A tryptophan sits among leucines and valines on a largely helical surface of the target, a DUF2383 domain-containing protein from an unclassified Lacinutrix. A 91-residue minibinder was edited against this site. All structures and binding effects described here were inferred by computation, and none was observed experimentally.

Target sequence: MSNTITYQVGAEALQNALRASHDAESAYEQLLQKSNNDAIKNFIKERISMFNQFSEEISDLLMEIGVLPQEKGSVNGGLSRLWFDLKSSVLDYNINMLLEESKKIDKDHHYNYMQIIRSNSYSQEAYEVLMNHLSEIRTTKRPEVVSSHPVIKSVQVRA

Starting binder: GRGYRRRLRRLREVLREIAERMSPAARRAFEVLFDIIERFIDENFDDDDDDVPDDFYYGFADFMLDGAVYLAELFGYDADEVRRPFREAAR

Folding the sequences together gives this model.
Amino acid sequence: MSNTITYQVGAEALQNALRASHDAESAYEQLLQKSNNDAIKNFIKERISMFNQFSEEISDLLMEIGVLPQEKGSVNGGLSRLWFDLKSSVLDYNINMLLEESKKIDKDHHYNYMQIIRSNSYSQEAYEVLMNHLSEIRTTKRPEVVSSHPVIKSVQVRA
Amino acid sequence: GRGYRRRLRRLREVLREIAERMSPAARRAFEVLFDIIERFIDENFDDDDDDVPDDFYYGFADFMLDGAVYLAELFGYDADEVRRPFREAAR
């Protein structure tokens, strides 16, 4: 019995999950550069580490089936980072805006994972790995907004 | 090639013409968008763009329009003043 076609379908799904995890890691690295609050920075660093670990776990699954893991994120991930670049260069980002951007990153990753999970069956091991990733994102909570007062800055739009 | 690099630069110039009629603050914000656009074009599109996927080109053109609309609305301008000439130039 040949499993070659099954391998290739499973490999593409895992490469898509890997690209989604690379995209999320890169997006959080970009977000870190705009953060000036220690609690937010620590959360972002933890998210970077988490998505990097997701990538390592998916890469291990790919290597088990003889497929070299891809090292780059997706085209759409790159375009999403242009949006953040524009908004963060024109606006003075406060804590709420950083938290909303973090929510968007997690939402995009979750959406991509759900498309991959719904589209095909994989090994029980692969399914469990991907479902655990979704669980880790959900159970690792973002900091709550501090409501004492807004931080006022004199930053202007820059060229 | 398909001339994507040239087409994208033409679209940028259309946006620049639109922004010239806006307030000084809006024009400064549009310069940020233009810098982002030019850097991305330089990094991702060569004069020989046969290997660039069509989805990549259209996705970036969508970003250019959506970014310009975002800035226009942020400064109180009508989005159709951006969309109409951009889409006409993109045909």
């Amino acid at each position: 019995m040949s499993n070659t076609i099954t391998y290739q379908v499973g490999a593409e799904a895992l490469q898509n999950a890997l690209r989604a995890s690379h995209d999320a890691e890169s997006a959080y690295e970009q977000l870190l550069q705009k953060s000036n609050n220690d609690a937010i920075k620590n959360f972002i660093k933890e998210r970077i580490s988490m998505f990097n670990q997701f990538s390592e776990e998916i890469s291990d699954l790919l290597m088990e089936i003889g497929v070299l893991p891809q090292e780059k994120g997706s085209v759409n991930g790159g375009l999403s980072r242009l949006w953040f670049d524009l908004k963060s260069s024109v606006l003075d980002y406060n804590i709420n805006m950083l938290l909303e951007e973090s929510k968007k990153i997690d939402k995009d990753h979750h959406y991509n994972y759900m498309q991959i999970i719904r589209s095909n069956s994989y090994s029980q091991e692969a399914y469990e790995v991907l479902m655990n990733h979704l669980s880790e994102i959900r159970t690792t909570k973002r900091p709550e907004v501090v409501s004492s007062h807004p931080v006022i800055k004199s930053v202007q739009v820059r060229a | 090639g398909r001339g994507y690099r040239r087409r994208l630069r033409r679209l940028r110039e259309v946006l620049r013409e639109i922004a010239e009629r806006m307030s000084p603050a809006a024009r400064r914000a549009f310069e940020v968008l233009f810098d982002i656009i030019e850097r991305f074009i330089d990094e991702n599109f060569d004069d020989d763009d046969d290997d660039v996927p069509d989805d990549f080109y259209y996705g970036f053109a969508d970003f250019m329009l959506d970014g310009a609309v975002y800035l226009a609305e942020l400064f109180g301008y009508d989005a159709d003043e951006v969309r109409r000439p951009f889409r006409e130039a993109a045909r």

In the starting model, binder helix 2 placed V32, L33, I36 and F40 along target V90, L86, D85 and L82, while binder R39 formed a salt bridge with D85. Helix 3 covered a stretch from target V75 through W83 to V90, using F56, F60, F63, D66, Y70 and L71. Every edit was made to the binder, and each design was built from and compared with the incumbent, the best design up to that point.

## Design 1

F60->N with D66->V ranked far lower than the starting binder. In helix 3, F60 had rested on target L79 and L82, and D66 on W83. The new design could not be placed reliably. A small polar amide is a poor substitute for a ring against leucines, although the valine may also have contributed.

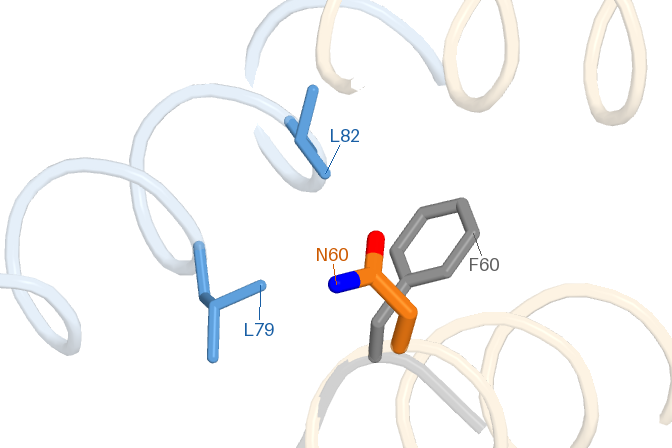
F60->N overlaid on the earlier pose near target L79 and L82, with the old side chain gray, the new one orange and target residues blue. In every panel, a dashed line is a polar contact in that particular model; some don't hold up in repeat predictions, and the text doesn't count them.

## Design 2

I36->V and Y70->Q were together predicted to be severely damaging, and no dependable binding mode emerged. I36 in helix 2 had lain against target D85 and L86, and Y70 in helix 3 against W83 and K87. Both edits removed nonpolar surface, a plausible cause of the decline.

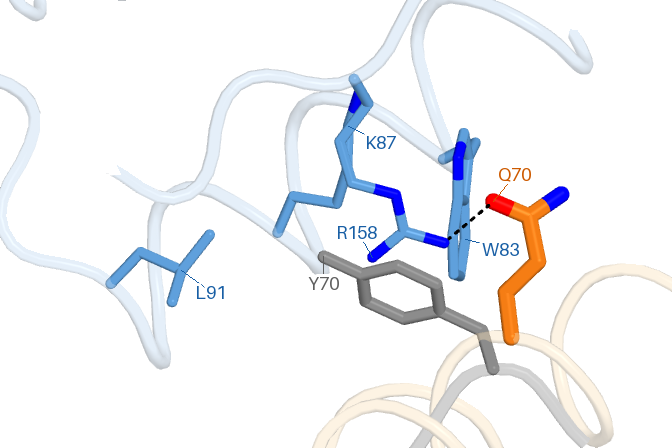
Y70->Q with target W83, K87, L91 and R158.

## Design 3

G67->Y, Y70->E and L71->Y ranked much lower, leaving the binder's position uncertain. In helix 3, G67 had grazed target W83 and L86, while L71 had met L86 and V90. Tyrosines may have crowded these places, and glutamate replaced the ring beside W83 with a charge.

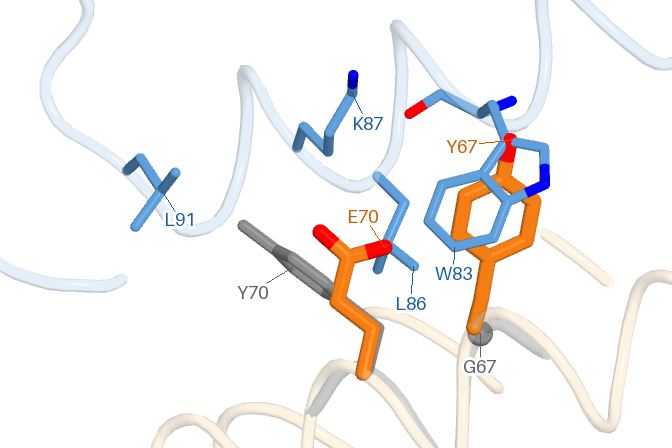
G67->Y and Y70->E overlaid on the earlier pose, with target W83, L86, K87 and L91.

## Design 4

F56->Y with Y70->F was predicted to strengthen binding, and this design became the incumbent. Y56 kept its predecessor's contact with target V75. F70 retained W83 and K87 and also reached V90 and L91, while binder L74 gained a contact with L91. Removing the hydroxyl at position 70 may have let the ring settle into this hydrophobic patch, though neither edit was tested alone.

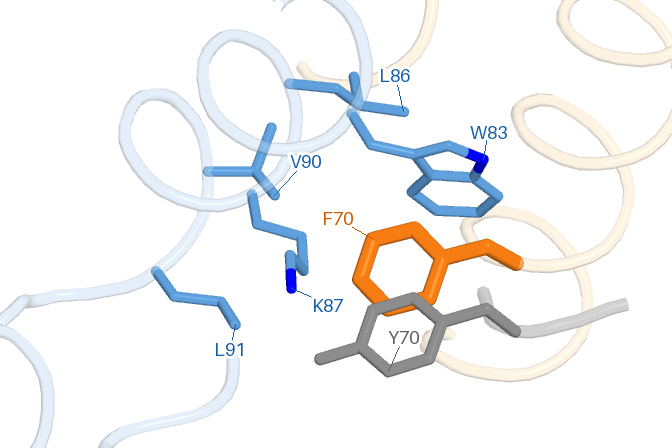
Y70->F with target W83, L86, K87, V90 and L91.

## Design 5

S23->T and L33->F were predicted to be tolerated, ranking about level with the incumbent, and were not kept. Loop position 23 had no persistent target contact either way. In helix 2, F33 met target L86 as leucine had, suggesting room for a larger nonpolar group, although binder V32 lost touch with V90.

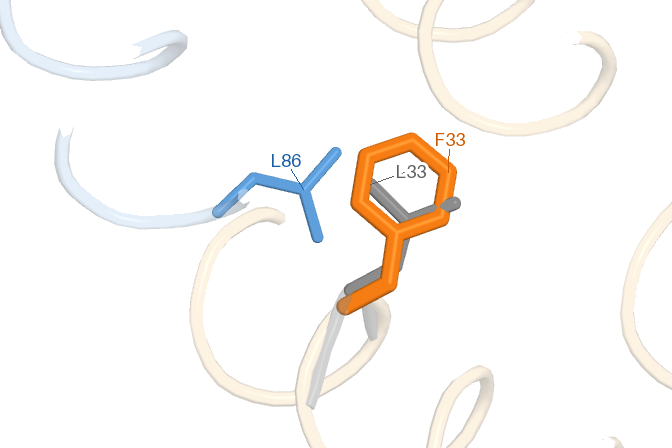
L33->F beside target L86, with the old binder overlaid on the new pose.

## Design 6

F63->M with L74->V ranked far below the incumbent and gave no trustworthy complex. Both lay in helix 3, where F63 had spanned target L82 and W83 and L74 had reached L91. A flexible methionine might cover the tryptophan less well than a flat ring, and valine might fall short of L91.

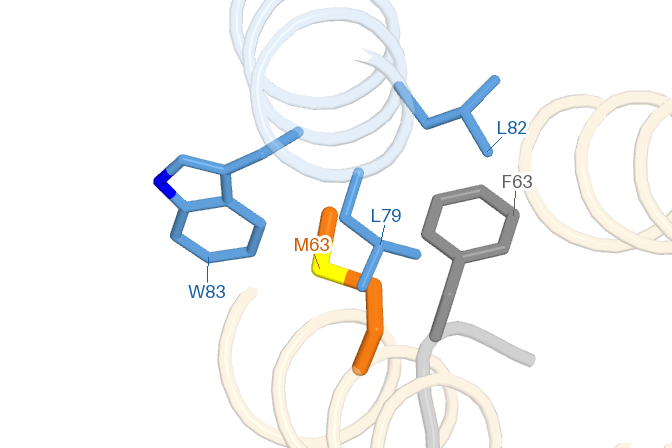
F63->M with target L79, L82 and W83.

## Design 7

L33->M, F63->Y and G76->E were predicted to weaken binding. M33 still met target L86, Y63 still met L82 and W83, and loop position 76 remained without a steady partner. Binder R28 gained target V155 and L74 gained I152, while V32 lost V90. These contacts did not clearly explain the decline, though a hydroxyl at position 63 could be costly in nonpolar surroundings.

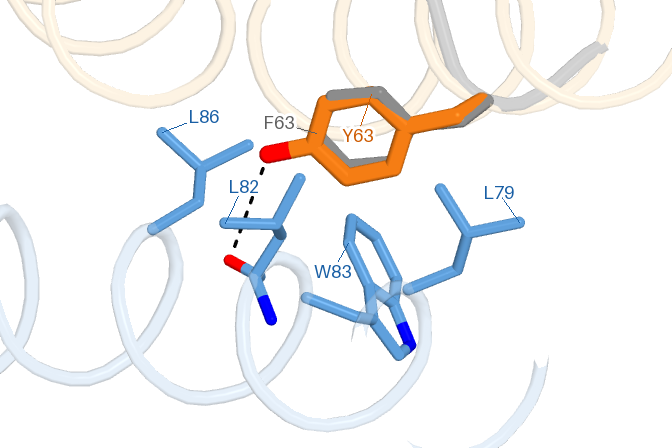
F63->Y with target L79, L82, W83 and L86, the old binder overlaid on the new pose.

## Design 8

Y56->W with L71->Y was predicted to be highly damaging, with no reliable placement of the binder. Both edits enlarged helix 3 side chains, one facing target V75 and the other L86 and V90. Tyrosine at position 71 had also featured in design 3, suggesting a poor fit there, but the tryptophan could have shared responsibility.

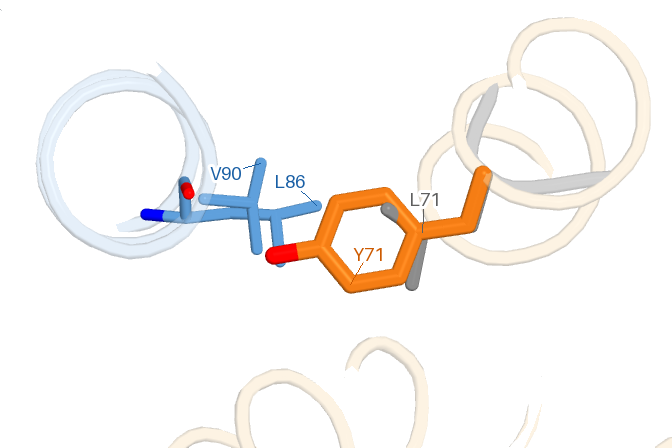
L71->Y overlaid on the earlier pose, with target L86 and V90.

## Design 9

V32->S, L71->V and F75->D ranked much lower, and the binding mode was unresolved. V32 and L71 had converged on target V90 from helices 2 and 3, so both edits probably thinned its nonpolar cover. Binder F75 had no lasting target contact, but aspartate there might have disturbed helix 3 itself.

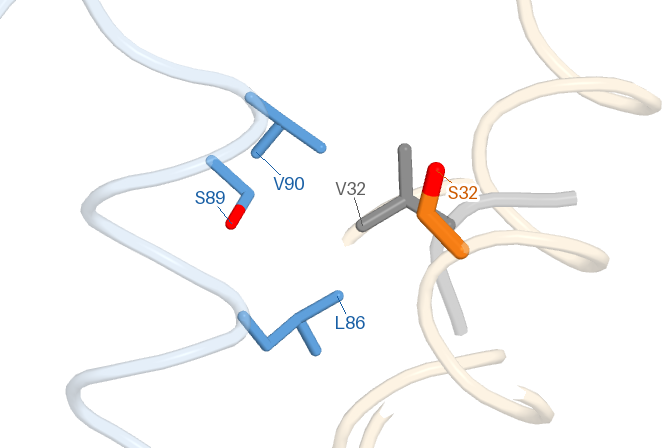
V32->S overlaid on the earlier pose, with target L86, S89 and V90.

## Design 10

P24->A, L33->Y and L71->F were predicted to weaken binding sharply, and no credible complex formed in the model. P24 in helix 2 had no regular target partner, whereas L33 and L71 both touched target L86. Two rings may have overfilled that space. Every replacement of L71, larger or smaller, had accompanied a steep fall, albeit always alongside other edits.

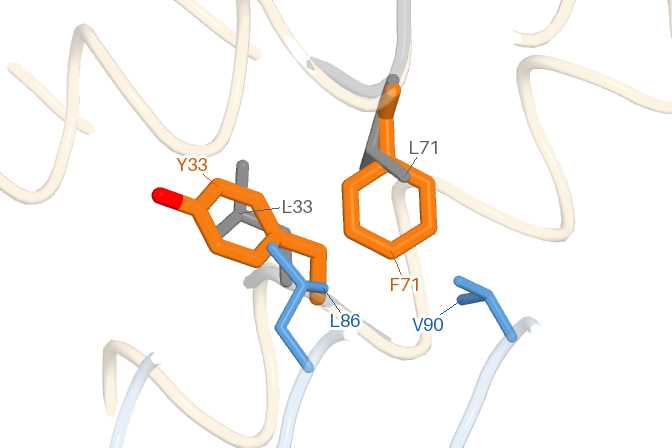
L71->F and L33->Y overlaid on the earlier pose, with target L86 and V90.

## Design 11

L33->M with F70->L ranked far lower and left the interface undefined. Methionine had preserved the contact with target L86 in design 7, which made position 70 the likelier cause. Leucine is hydrophobic but may lack the breadth with which F70 bridged target W83, K87, V90 and L91.

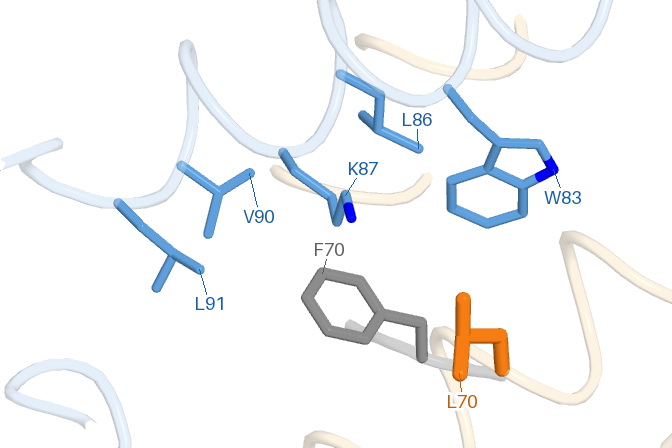
F70->L with target W83, L86, K87, V90 and L91.

## Design 12

P24->F and F60->I ranked lower. Position 24 still made no steady contact, while I60 only brushed target L79 and no longer reached L82. The binder shifted, bringing F40 onto target G78 and L79 and F63 onto L86, and taking V32 off V90. The shorter, branched isoleucine apparently could not fill the space the ring had occupied.

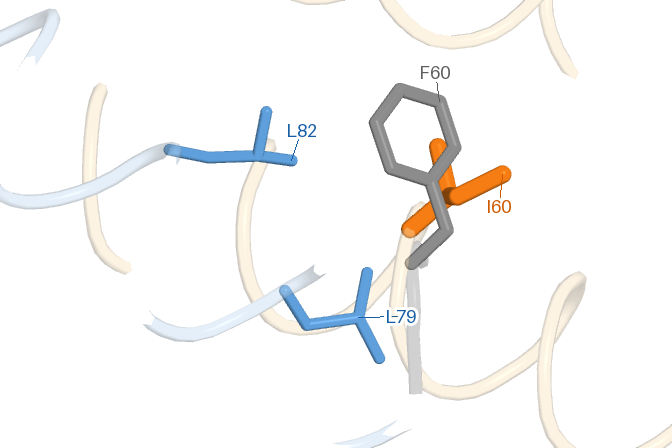
F60->I with target L79 and L82.

## Design 13

P24->W with G67->E was predicted to be very damaging, and the binder found no well-defined position. P24 had lacked a stable target contact, but G67 lay close to target W83 and L86. As with tyrosine in design 3, a large side chain at position 67 may have obstructed the approach of helix 3, here adding a charge as well.

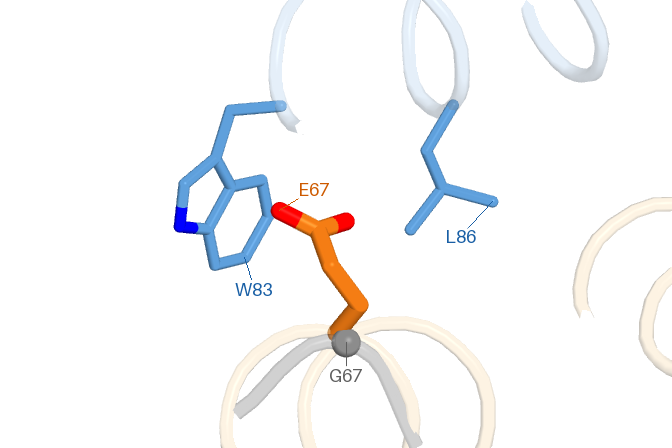
G67->E overlaid on the earlier pose, with target W83 and L86.

## Design 14

D55->E, Y56->L and D66->Q were predicted to be advantageous, and all were carried into the new incumbent. In helix 3, E55 rested against target V75, which the shorter aspartate had only skimmed, and L56 kept its own V75 contact. Q66 touched W83 only lightly, as D66 had in the previous incumbent. Glutamate's extra methylene may have improved the cover of V75, but the gain could not be assigned to one edit.

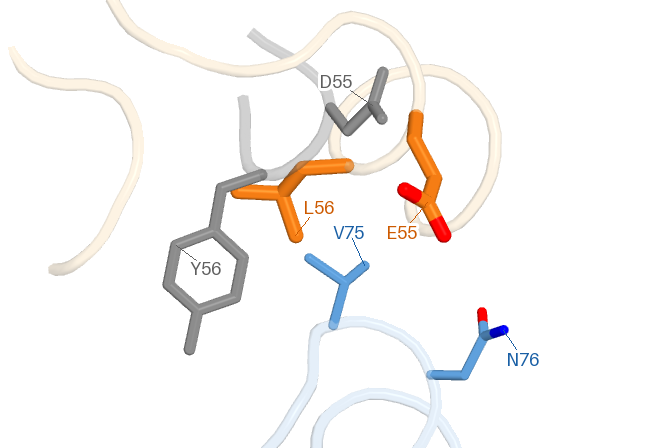
Y56->L and D55->E with target V75 and N76.

## Design 15

R28->I, F70->D and F75->Y ranked far below the new incumbent, without a convincing pose. R28 in helix 2 had reached target V155 and Q156, and binder F75 had no consistent contact. Isoleucine shortened that reach, while aspartate put a charge where F70 had covered target W83, V90 and L91, probably an expensive exchange.

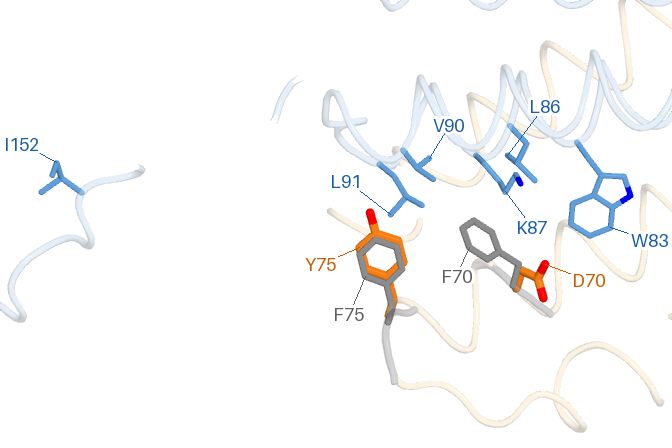
F70->D and F75->Y with target W83, L86, K87, V90, L91 and I152.

## Design 16

I36->Q, L56->Y and L74->I were predicted to weaken binding greatly. Q36 gave up target D85 and L86, instead touching L82 and hydrogen bonding to its backbone. Y56 still met V75, but binder E55 no longer did, and I74 lost L91 and I152. Binder V32 gained target S89. The new hydrogen bond apparently did not make up for the lost nonpolar packing.

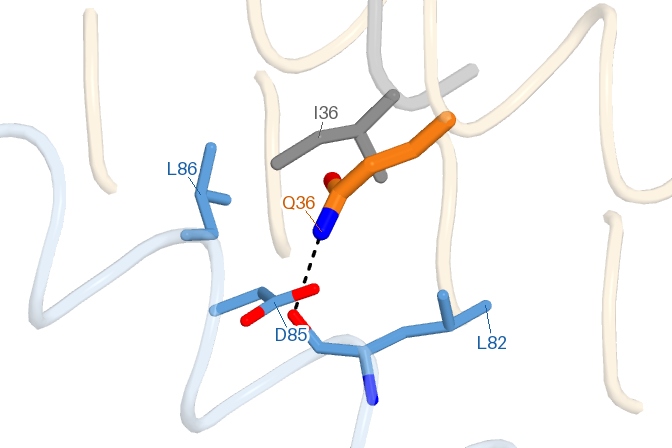
I36->Q with target L82, D85 and L86.

## Design 17

F40->L, Q66->M and F75->I ranked much lower. L40 in helix 2 still met target L82, M66 still only grazed W83, and binder position 75 stayed without a steady contact. Binder L56 lost target V75. So modest a change in contacts left the size of the drop largely unexplained.

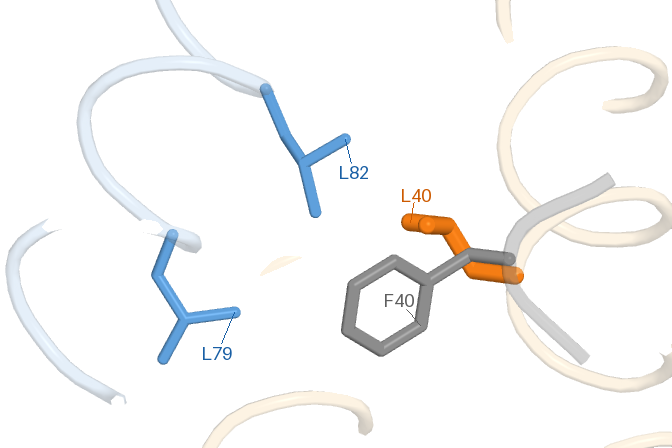
F40->L with target L79 and L82.

## Final design and preferences of the target

Design 14 was the best overall. It differed from the start by D55->E, F56->L, D66->Q and Y70->F, ranked far higher, and had a confidently predicted interface.

Final binder: GRGYRRRLRRLREVLREIAERMSPAARRAFEVLFDIIERFIDENFDDDDDDVPDELYYGFADFMLQGAVFLAELFGYDADEVRRPFREAAR

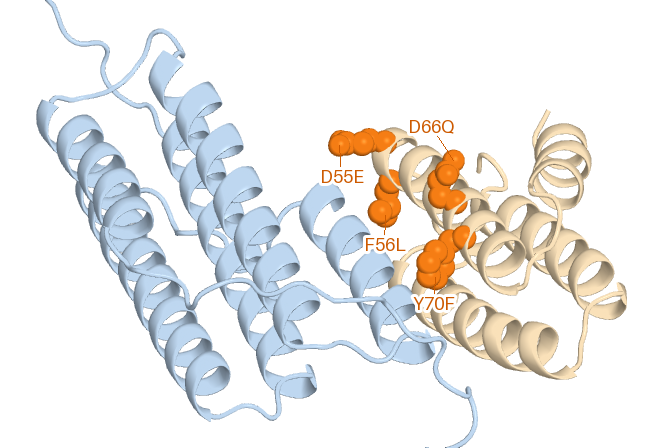
The final complex, with the target pale blue, the binder pale orange and side chains that differ from the start as orange spheres.

The predictions favored closely fitted hydrophobic cover along the target's helical surface, although grouped edits make each preference tentative. In binder helix 3, this meant phenylalanine at position 60 against target L79 and L82, at 63 against L82 and W83, and at 70 across W83, K87, V90 and L91. Leucines at 71 and 74 extended the cover over target L86, V90, L91 and I152. At the other end, E55 and L56 met target V75, where a ring appeared unnecessary.

In helix 2, the predictions favored keeping I36 and F40 against target L86 and L82, with leucine or phenylalanine at 33. Binder R28 reached target V155 and Q156, and R39 kept its salt bridge with D85, which no edit probed. The models argued against polar or smaller side chains at positions 36 and 60, non-aromatic ones at 70, resizing L71, and bulk in place of G67 beside the target's tryptophan.